Client: The target is the Holliday junction branch migration subunit RuvA from Acidimicrobiia: MIGSLRGTLLERWGTGEVLVEVAGVGYALTVAPSTAVSIGEPGDEVFVYVHHHIREDTQVLFGTASSEERTAFGALLGAHGVGPSLALAILSVHDPIGLAQVLATDDIDALCLVPGVGKKTAARLLVELKSRLDVPELERASSSARGDRAGGSATAAGAPPNPRADVRDALANLGYGPDEVTAVLRELPESDDVSELLRVALQRLAVS

The starting minibinder is: SNMTLRQFVRAMNKTLANELLNQEVKSAEDFDRRFDALEAEFERQAIEQGFSEADRKIIAQQAFPFRIVLKKLQ

Modelled complex:
């Protein structure tokens, strides 16, 4: 079971494929577009989290930029009617924290934002994802990314959304790397308005 | 000079923010028309800079989540 790879990015091809060489062995991975942008350029040393998808007569490697995304991807594949292409499409629109909120609030319209997902499919996916997903795994990812809600008062998994955590996840989904995101978050004004913070962050990133 | 994929996506995101976030957008139809025109321009620039077909597909796909974000911020 391959859980991660560290090696040289050799090339990108097809529709989201990357080749990572580790000690002379080239591993072909399928990745989301944001991951293809964020992991590096051909010739770079790269690190990628891997979901090793094993079937009786096939093996496929899926790469993600974070361990939280890898966990969410695996959980999505556990749901009936969710194949790898749909799971990647869902995660291209909704990060793990956002997806947990979509499921918790029964937000059919948010699922419709996923390419190829209409209202009938979104309603079915909502039911399937809530019944089949390991909700504790998504809640653990949500909790670790949220941080404390009010200084020393944040105590439980599933705490209310932190606007800065929402901005971080949105920027990661746009292909910004962790260091870029952390740097811009330090420059943001004090606010609880996610939309205003995201607007400021995008404006700041556009200057640099 | 040749941009990397990351550099091109950063420049694309900068242009999208300046055109659709920092300037007044009159309607949803105006937003869609302007976004579509910008997408066409990015494809033309990516071809001119010699990006592979695979990289041009990544560029086009990466514009989609940015479209969602910018539309929400209207």
């Amino acid at each position: 079971m391959i859980g991660s790879l560290r090696g040289t990015l050799l090339e990108r091809w097809g529709t989201g494929e990357v080749l990572v060489e580790v000690a002379g062995v080239g591993y072909a991975l399928t990745v989301a577009p944001s991951t293809a942008v964020s992991i590096g350029e051909p010739g770079d040393e790269v690190f990628v989290y891997v979901h090793h998808h094993i079937r009786e007569d096939t093996q496929v490697l899926f790469g993600t930029a974070s361990s939280e995304e890898r966990t969410a991807f695996g959980a999505l594949l556990g749901a009936h009617g969710v194949g790898p292409s749909l799971a990647l499409a869902i995660l291209s629109v909704h990060d793990p924290i956002g997806l947990a909120q979509v499921l918790a609030t029964d937000d059919i319209d948010a699922l419709c934002l996923v390419p190829g997902v209409g209202k009938k499919t979104a309603a079915r996916l909502l039911v399937e994802l809530k019944s089949r997903l390991d909700v504790p795994e998504l809640e653990r990812a949500s909790s670790s990314a949220r941080g404390d809600r009010a200084g020393g008062s944040a105590t439980a998994a599933g705490a209310p959304p932190n606007p800065r955590a929402d901005v971080r996840d949105a920027l990661a989904n746009l292909g910004y790397g962790p260091d870029e995101v952390t740097a811009v978050l330090r420059e943001l004004p004090e606010s609880d308005d996610v939309s205003e913070l995201l607007r400021v962050a995008l404006q700041r990133l556009a200057v640099s | 000079s040749n941009m990397t994929l990351r550099q091109f996506v950063r420049a694309m995101n900068k242009t999208l923010a300046n055109e659709l976030l920092n300037q007044e957008v009159k309607s949803a139809e105006d937003f869609d028309r302007r976004f579509d025109a910008l997408e066409a321009e990015f494809e033309r620039q990516a071809i001119e800079q010699g990006f592979s077909e695979a990289d041009r597909k990544i560029i086009a796909q990466q514009a989609f989540p940015f479209r969602i974000v910018l539309k929400k911020l209207q």

Where do they meet?

Consultant: The binder's first and third helices span two target regions, one around Arg12 and Pro33 to Glu41, the other around Leu174 and the helix carrying Leu202. Every structure and binding outcome here is computed, with nothing measured.

Client: Binder Leu5 packs against target Arg12 and Val37. What's the verdict on alanine in its place?

Consultant: Unfavourable, with weaker predicted binding. Alanine only grazes Arg12, probably too short to fill the space beside Val37.

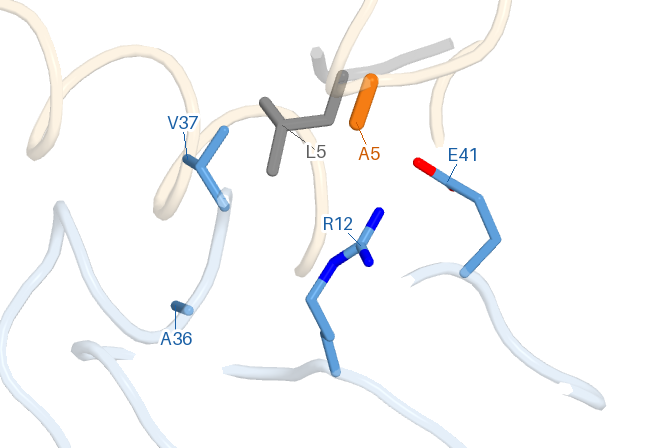
Alanine (orange) in place of binder Leu5 (gray), with target Arg12, Val37 and Glu41 in blue. Here and below, any dashes link polar atoms that lie close in one sampled model; a bond that most other predictions lack is treated as absent in the text.

Client: Binder Arg6 hydrogen-bonds to the backbone of target Val37 and Ser38. Is lysine there predicted to make the binder stickier?

Consultant: No, likely unchanged. Lysine drops those bonds but keeps the packing on Val37 and a backbone bond to target Glu41, which may suffice.

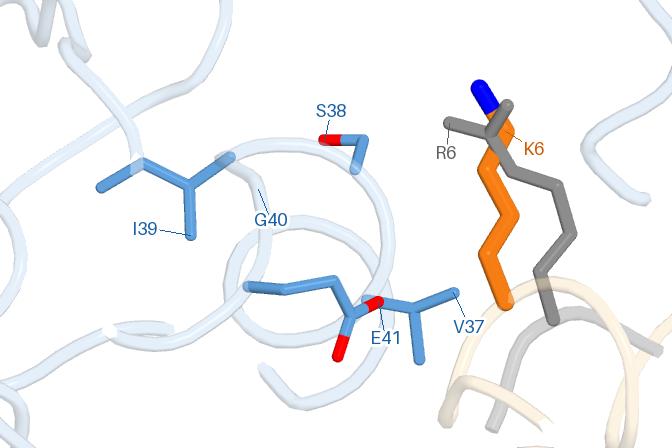
Lysine in place of binder Arg6, beside target Val37, Ser38 and Glu41.

Client: Binder Lys72 has no steady target contact. Say we engineer in tyrosine: gain, loss, or no real change?

Consultant: A predicted loss. The ring hardly reaches target Ser195, while binder Arg10 and Gln62 lose hydrogen bonds to target Gly175 and Asn173. Its bulk may unsettle the fit.

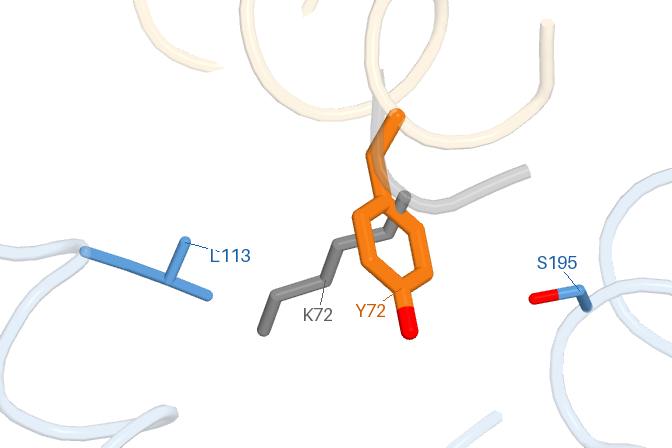
Tyrosine in place of binder Lys72, near target Leu113 and Ser195.

Client: Binder Lys26, in a loop, also lacks a steady contact. Would glutamate strengthen the predicted grip?

Consultant: No, modelled binding stays roughly where it is. Glutamate makes no lasting contact either, so the charge reversal is probably too remote to matter.

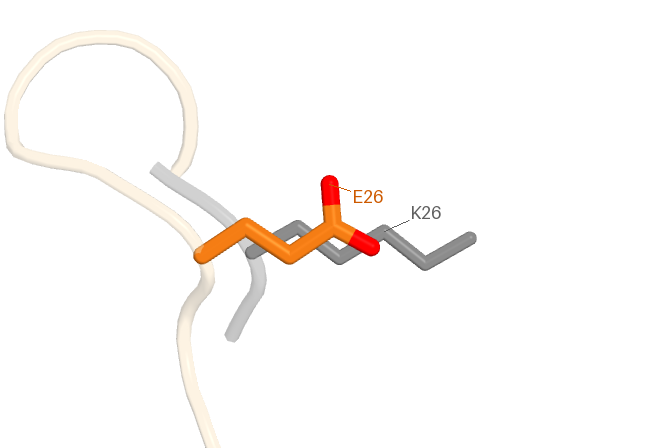
Glutamate in place of binder Lys26, with no target residue nearby.

Client: Binder Gln62 hydrogen-bonds to the backbone of target Ser34, Asn173 and Leu174. Is a proline variant predicted to bind weaker than the running best, or stronger?

Consultant: Weaker, most likely. Proline has no stable contact, and the binder shifts position. It cannot donate the bonds that link both target regions, and may distort the helix.

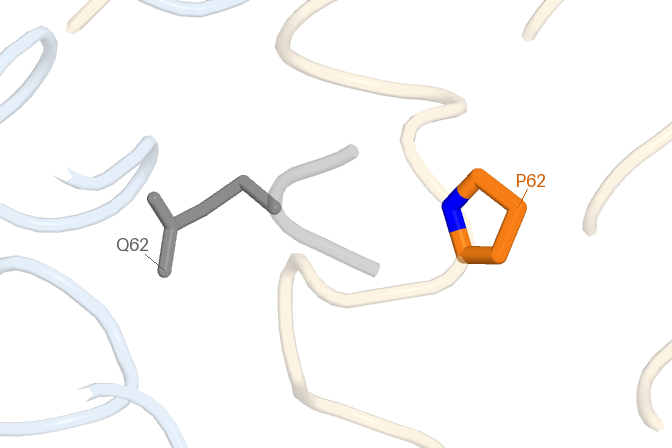
Proline in place of binder Gln62, with the old binder overlaid on the new pose and no target residue nearby.

Client: Binder Ala17, in the first helix, makes no steady contact. How does isoleucine fare?

Consultant: Very favourably: predicted binding improves greatly. Isoleucine packs against target Leu202 and Ala206, and binder Phe66 gains contact with target Tyr176. It apparently fills a hydrophobic gap that alanine leaves open. This becomes the running best.

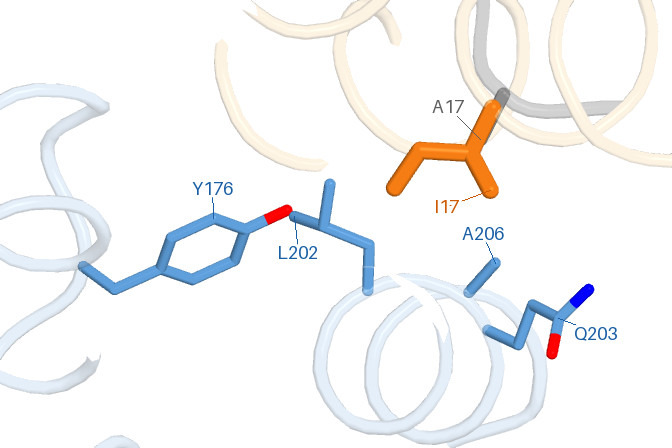
Isoleucine in place of binder Ala17, beside target Tyr176, Leu202 and Ala206.

Client: Is threonine in place of binder Leu5, which rests on target Arg12 and Val37, expected to be stickier?

Consultant: No, likely less sticky. Threonine just brushes target Arg12 and Glu41. Like alanine, it seems to lack the nonpolar reach to cover Val37.

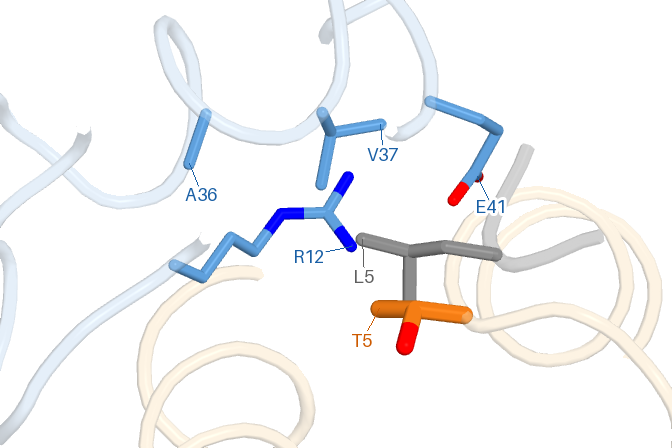
Threonine in place of binder Leu5, near target Arg12, Val37 and Glu41.

Client: Binder Ile17 sits against target Leu202 and Ala206. Say we put leucine there: gain or loss?

Consultant: Loss, by prediction. Leucine touches the same pair, but binder Pro65, Phe66 and Val69 lose packing on target Leu174, Leu202 and Leu198, respectively. Its different branching may disturb how the third helix sits.

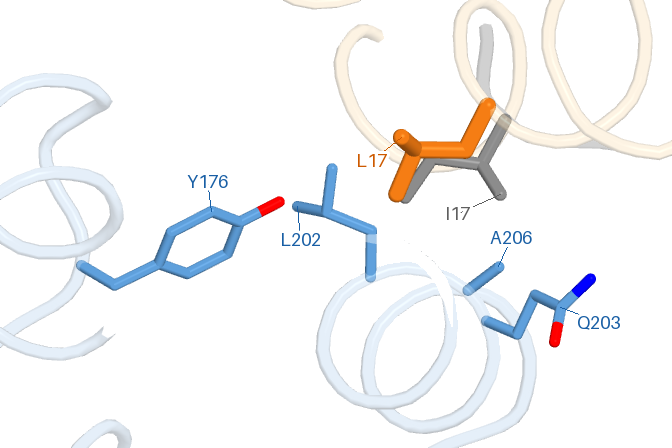
Leucine in place of binder Ile17, beside target Leu202 and Ala206.

Client: Binder Ile58 lies on target Pro33 and Ala36. Would valine tighten the modelled hold?

Consultant: No, it weakens the computed grip. Valine touches target Pro33 and Gly14 but misses Ala36, and binder Asp55 loses its salt bridge to target Arg12. The shorter side chain may let this end settle differently.

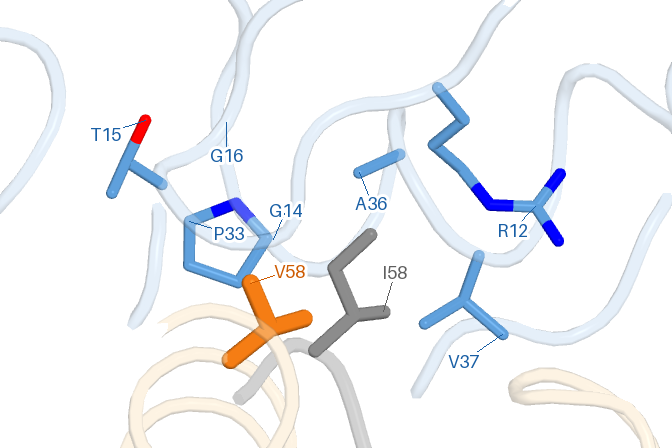
Valine in place of binder Ile58, near target Gly14, Pro33 and Ala36.

Client: Binder Gln61 contacts target Pro33. With methionine there, is predicted binding weaker or stronger?

Consultant: Weaker, the prediction says. Methionine keeps that contact, while binder Ala54 slips from target Trp13 to Gly14 and binder Ile58 leaves Ala36. The contacts offer no clear explanation.

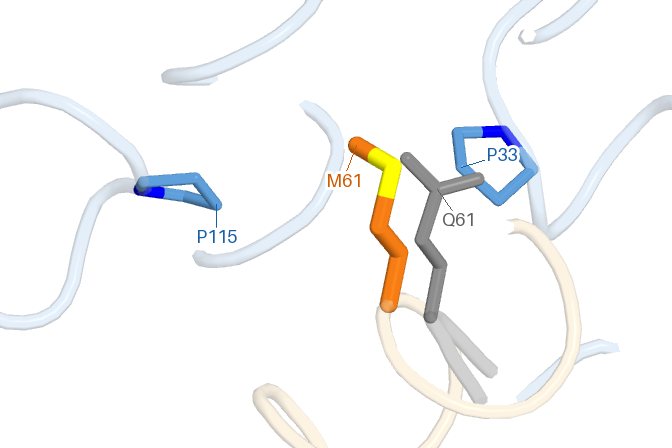
Methionine in place of binder Gln61, near target Pro33 and Pro115.

Client: Binder Phe66 packs against target Leu174, Tyr176 and Leu202. What's the verdict on methionine?

Consultant: Favourable: predicted binding improves. Methionine retains only Leu174, while binder Gln62 picks up target Pro33. A flexible chain may fit more easily than a ring, though the contacts don't establish that. The running best now carries Ile17 and Met66.

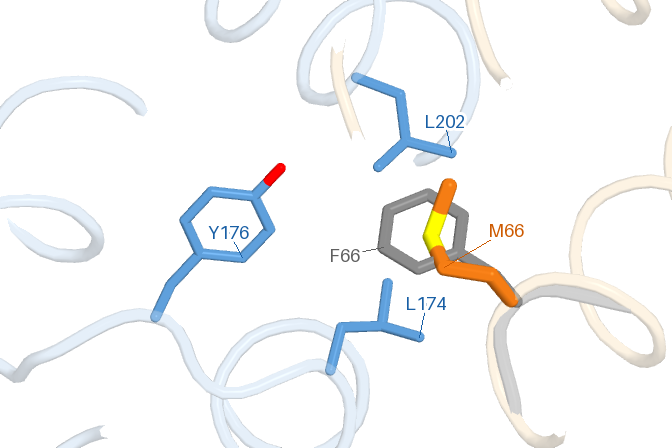
Methionine in place of binder Phe66, near target Leu174, Tyr176 and Leu202.

Client: Is tryptophan in place of binder Ile17, against target Leu202 and Ala206, predicted to be stickier?

Consultant: No, probably less sticky. It spreads over target Ser195, Leu198, Arg199 and Leu202 but leaves Ala206, and binder Asn13 loses its hydrogen bond to target Tyr176. Given leucine's result, shape seems to matter more here than contact area.

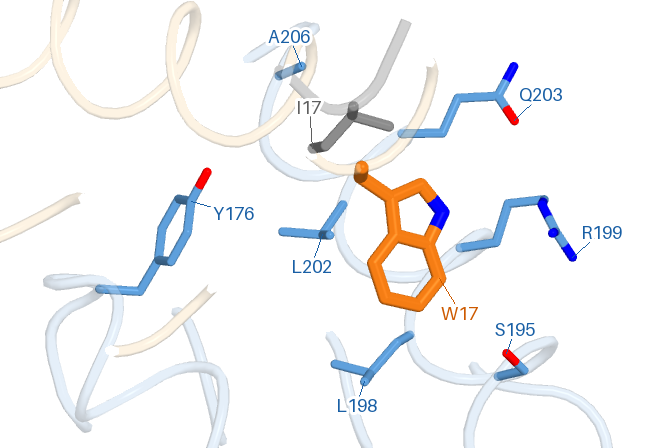
Tryptophan in place of binder Ile17, near target Leu198, Arg199, Leu202 and Ala206.

Client: Binder Asn22 hydrogen-bonds to target Gln203. Say we swap in histidine: any change?

Consultant: A computed loss. Histidine finds no steady partner, and binder Leu21 comes off target Leu202. The ring probably cannot reproduce the amide's bonding geometry.

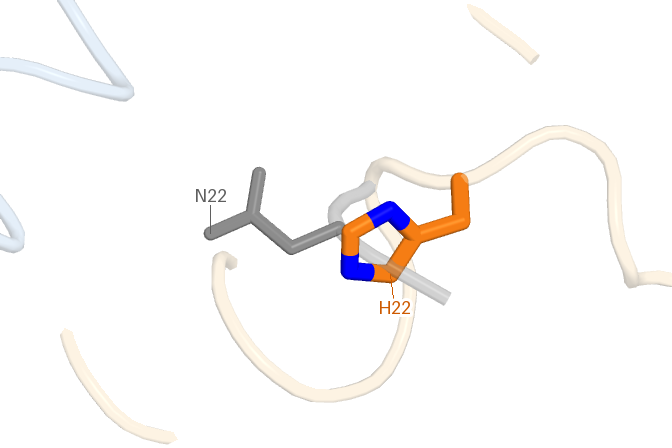
Histidine in place of binder Asn22, with the old binder overlaid on the new pose and no target residue nearby.

Client: Binder Lys26 still sits clear of the target. Would glutamate strengthen the computed grip of the present running best?

Consultant: No, predicted binding holds about level. Glutamate again stays out of contact, suggesting that either charge is tolerated.

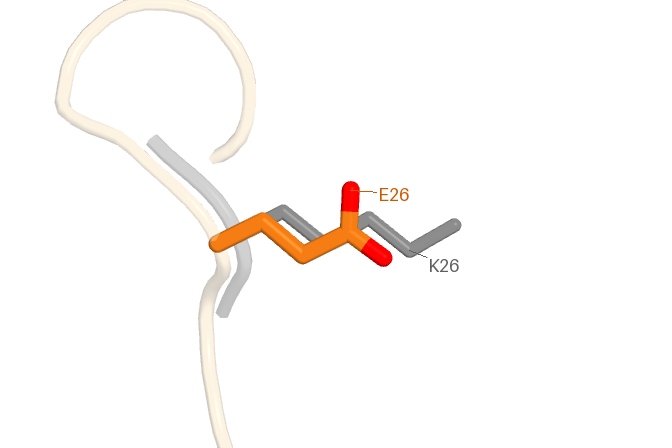
Glutamate in place of binder Lys26, with no target residue close enough to draw.

Client: Binder Pro65 rests on target Leu174. Is an asparagine variant predicted to bind weaker or stronger?

Consultant: Probably neither; roughly equal. Asparagine hydrogen-bonds to target Asn173 and the backbone of Ser92, but the Leu174 packing goes, as does binder Ile58's contact with target Ala36. Gains and losses may cancel, and Pro65 stays.

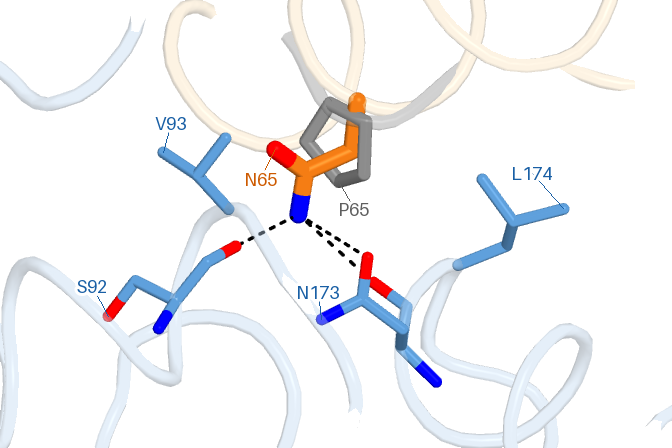
Asparagine in place of binder Pro65, near target Ser92, Asn173 and Leu174.

Client: Binder Leu73 packs against target Ser195 and Arg199, and its backbone hydrogen-bonds to Arg199. What about aspartate?

Consultant: Unfavourable, with weaker modelled binding. A salt bridge to Arg199 replaces those contacts. An exposed charge pair probably repays less than the lost packing and backbone bond.

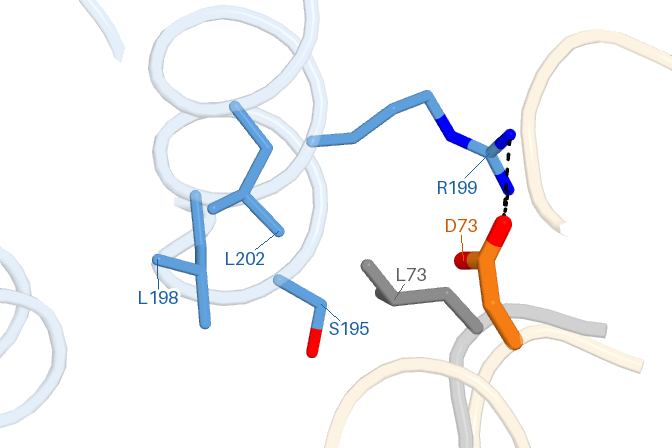
Aspartate in place of binder Leu73, beside target Ser195 and Arg199.

Client: Binder Arg6 still bonds to the backbone of target Val37 and Ser38. Is lysine predicted to be stickier at this step?

Consultant: No, it's expected to be much the same. Lysine packs against both residues instead and keeps the backbone bond to target Glu41. Either long, positive side chain seems adequate; Arg6 stays.

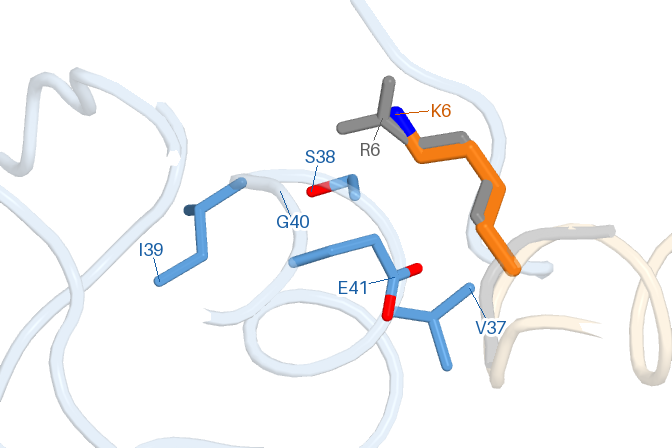
Lysine in place of binder Arg6, near target Val37, Ser38 and Glu41.

Client: Binder Thr4 leans on target Glu41. Say we engineer in histidine: gain or loss?

Consultant: A predicted loss. Histidine only skims Glu41, although binder Leu5 gains a backbone bond to it. Threonine often caps the start of a helix, a role histidine may fill less well.

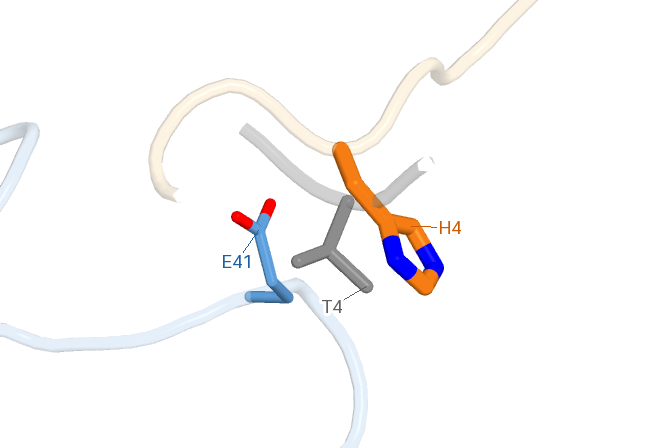
Histidine in place of binder Thr4, beside target Glu41.

Client: Which design comes out best overall?

Consultant: The one with isoleucine in place of Ala17 and methionine in place of Phe66, predicted to bind far better than the start, with a confidently modelled interface: SNMTLRQFVRAMNKTLINELLNQEVKSAEDFDRRFDALEAEFERQAIEQGFSEADRKIIAQQAFPMRIVLKKLQ

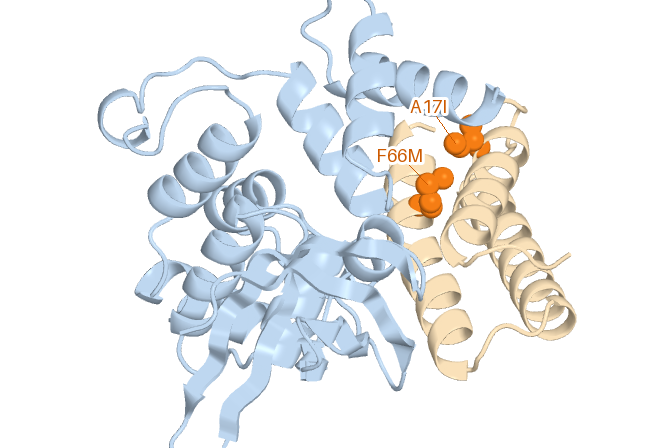
The final complex, with the target pale blue, the binder pale orange and the changed side chains as orange spheres.

Client: What does this target want from a binder?

Consultant: The predictions favour nonpolar side chains of the right shape: isoleucine at binder position 17 against target Leu202 and Ala206, methionine at 66 against Leu174, leucine at 5 against Val37, isoleucine at 58 against Pro33 and Ala36, and leucine at 73 against Arg199.

They also favour keeping binder Gln62 bonded to the target backbone, Asn22 paired with target Gln203, and Thr4 and Gln61 as they are. Binder Arg10 and Asp55 form salt bridges with target Glu180 and Arg12, though neither is edited directly. Binder positions 6, 26 and 65 tolerate the alternatives tried.

They disfavour shrinking binder residues 5 or 58, leucine or tryptophan at 17, proline at 62, tyrosine at 72, and trading the packing at 73 for a charge pair.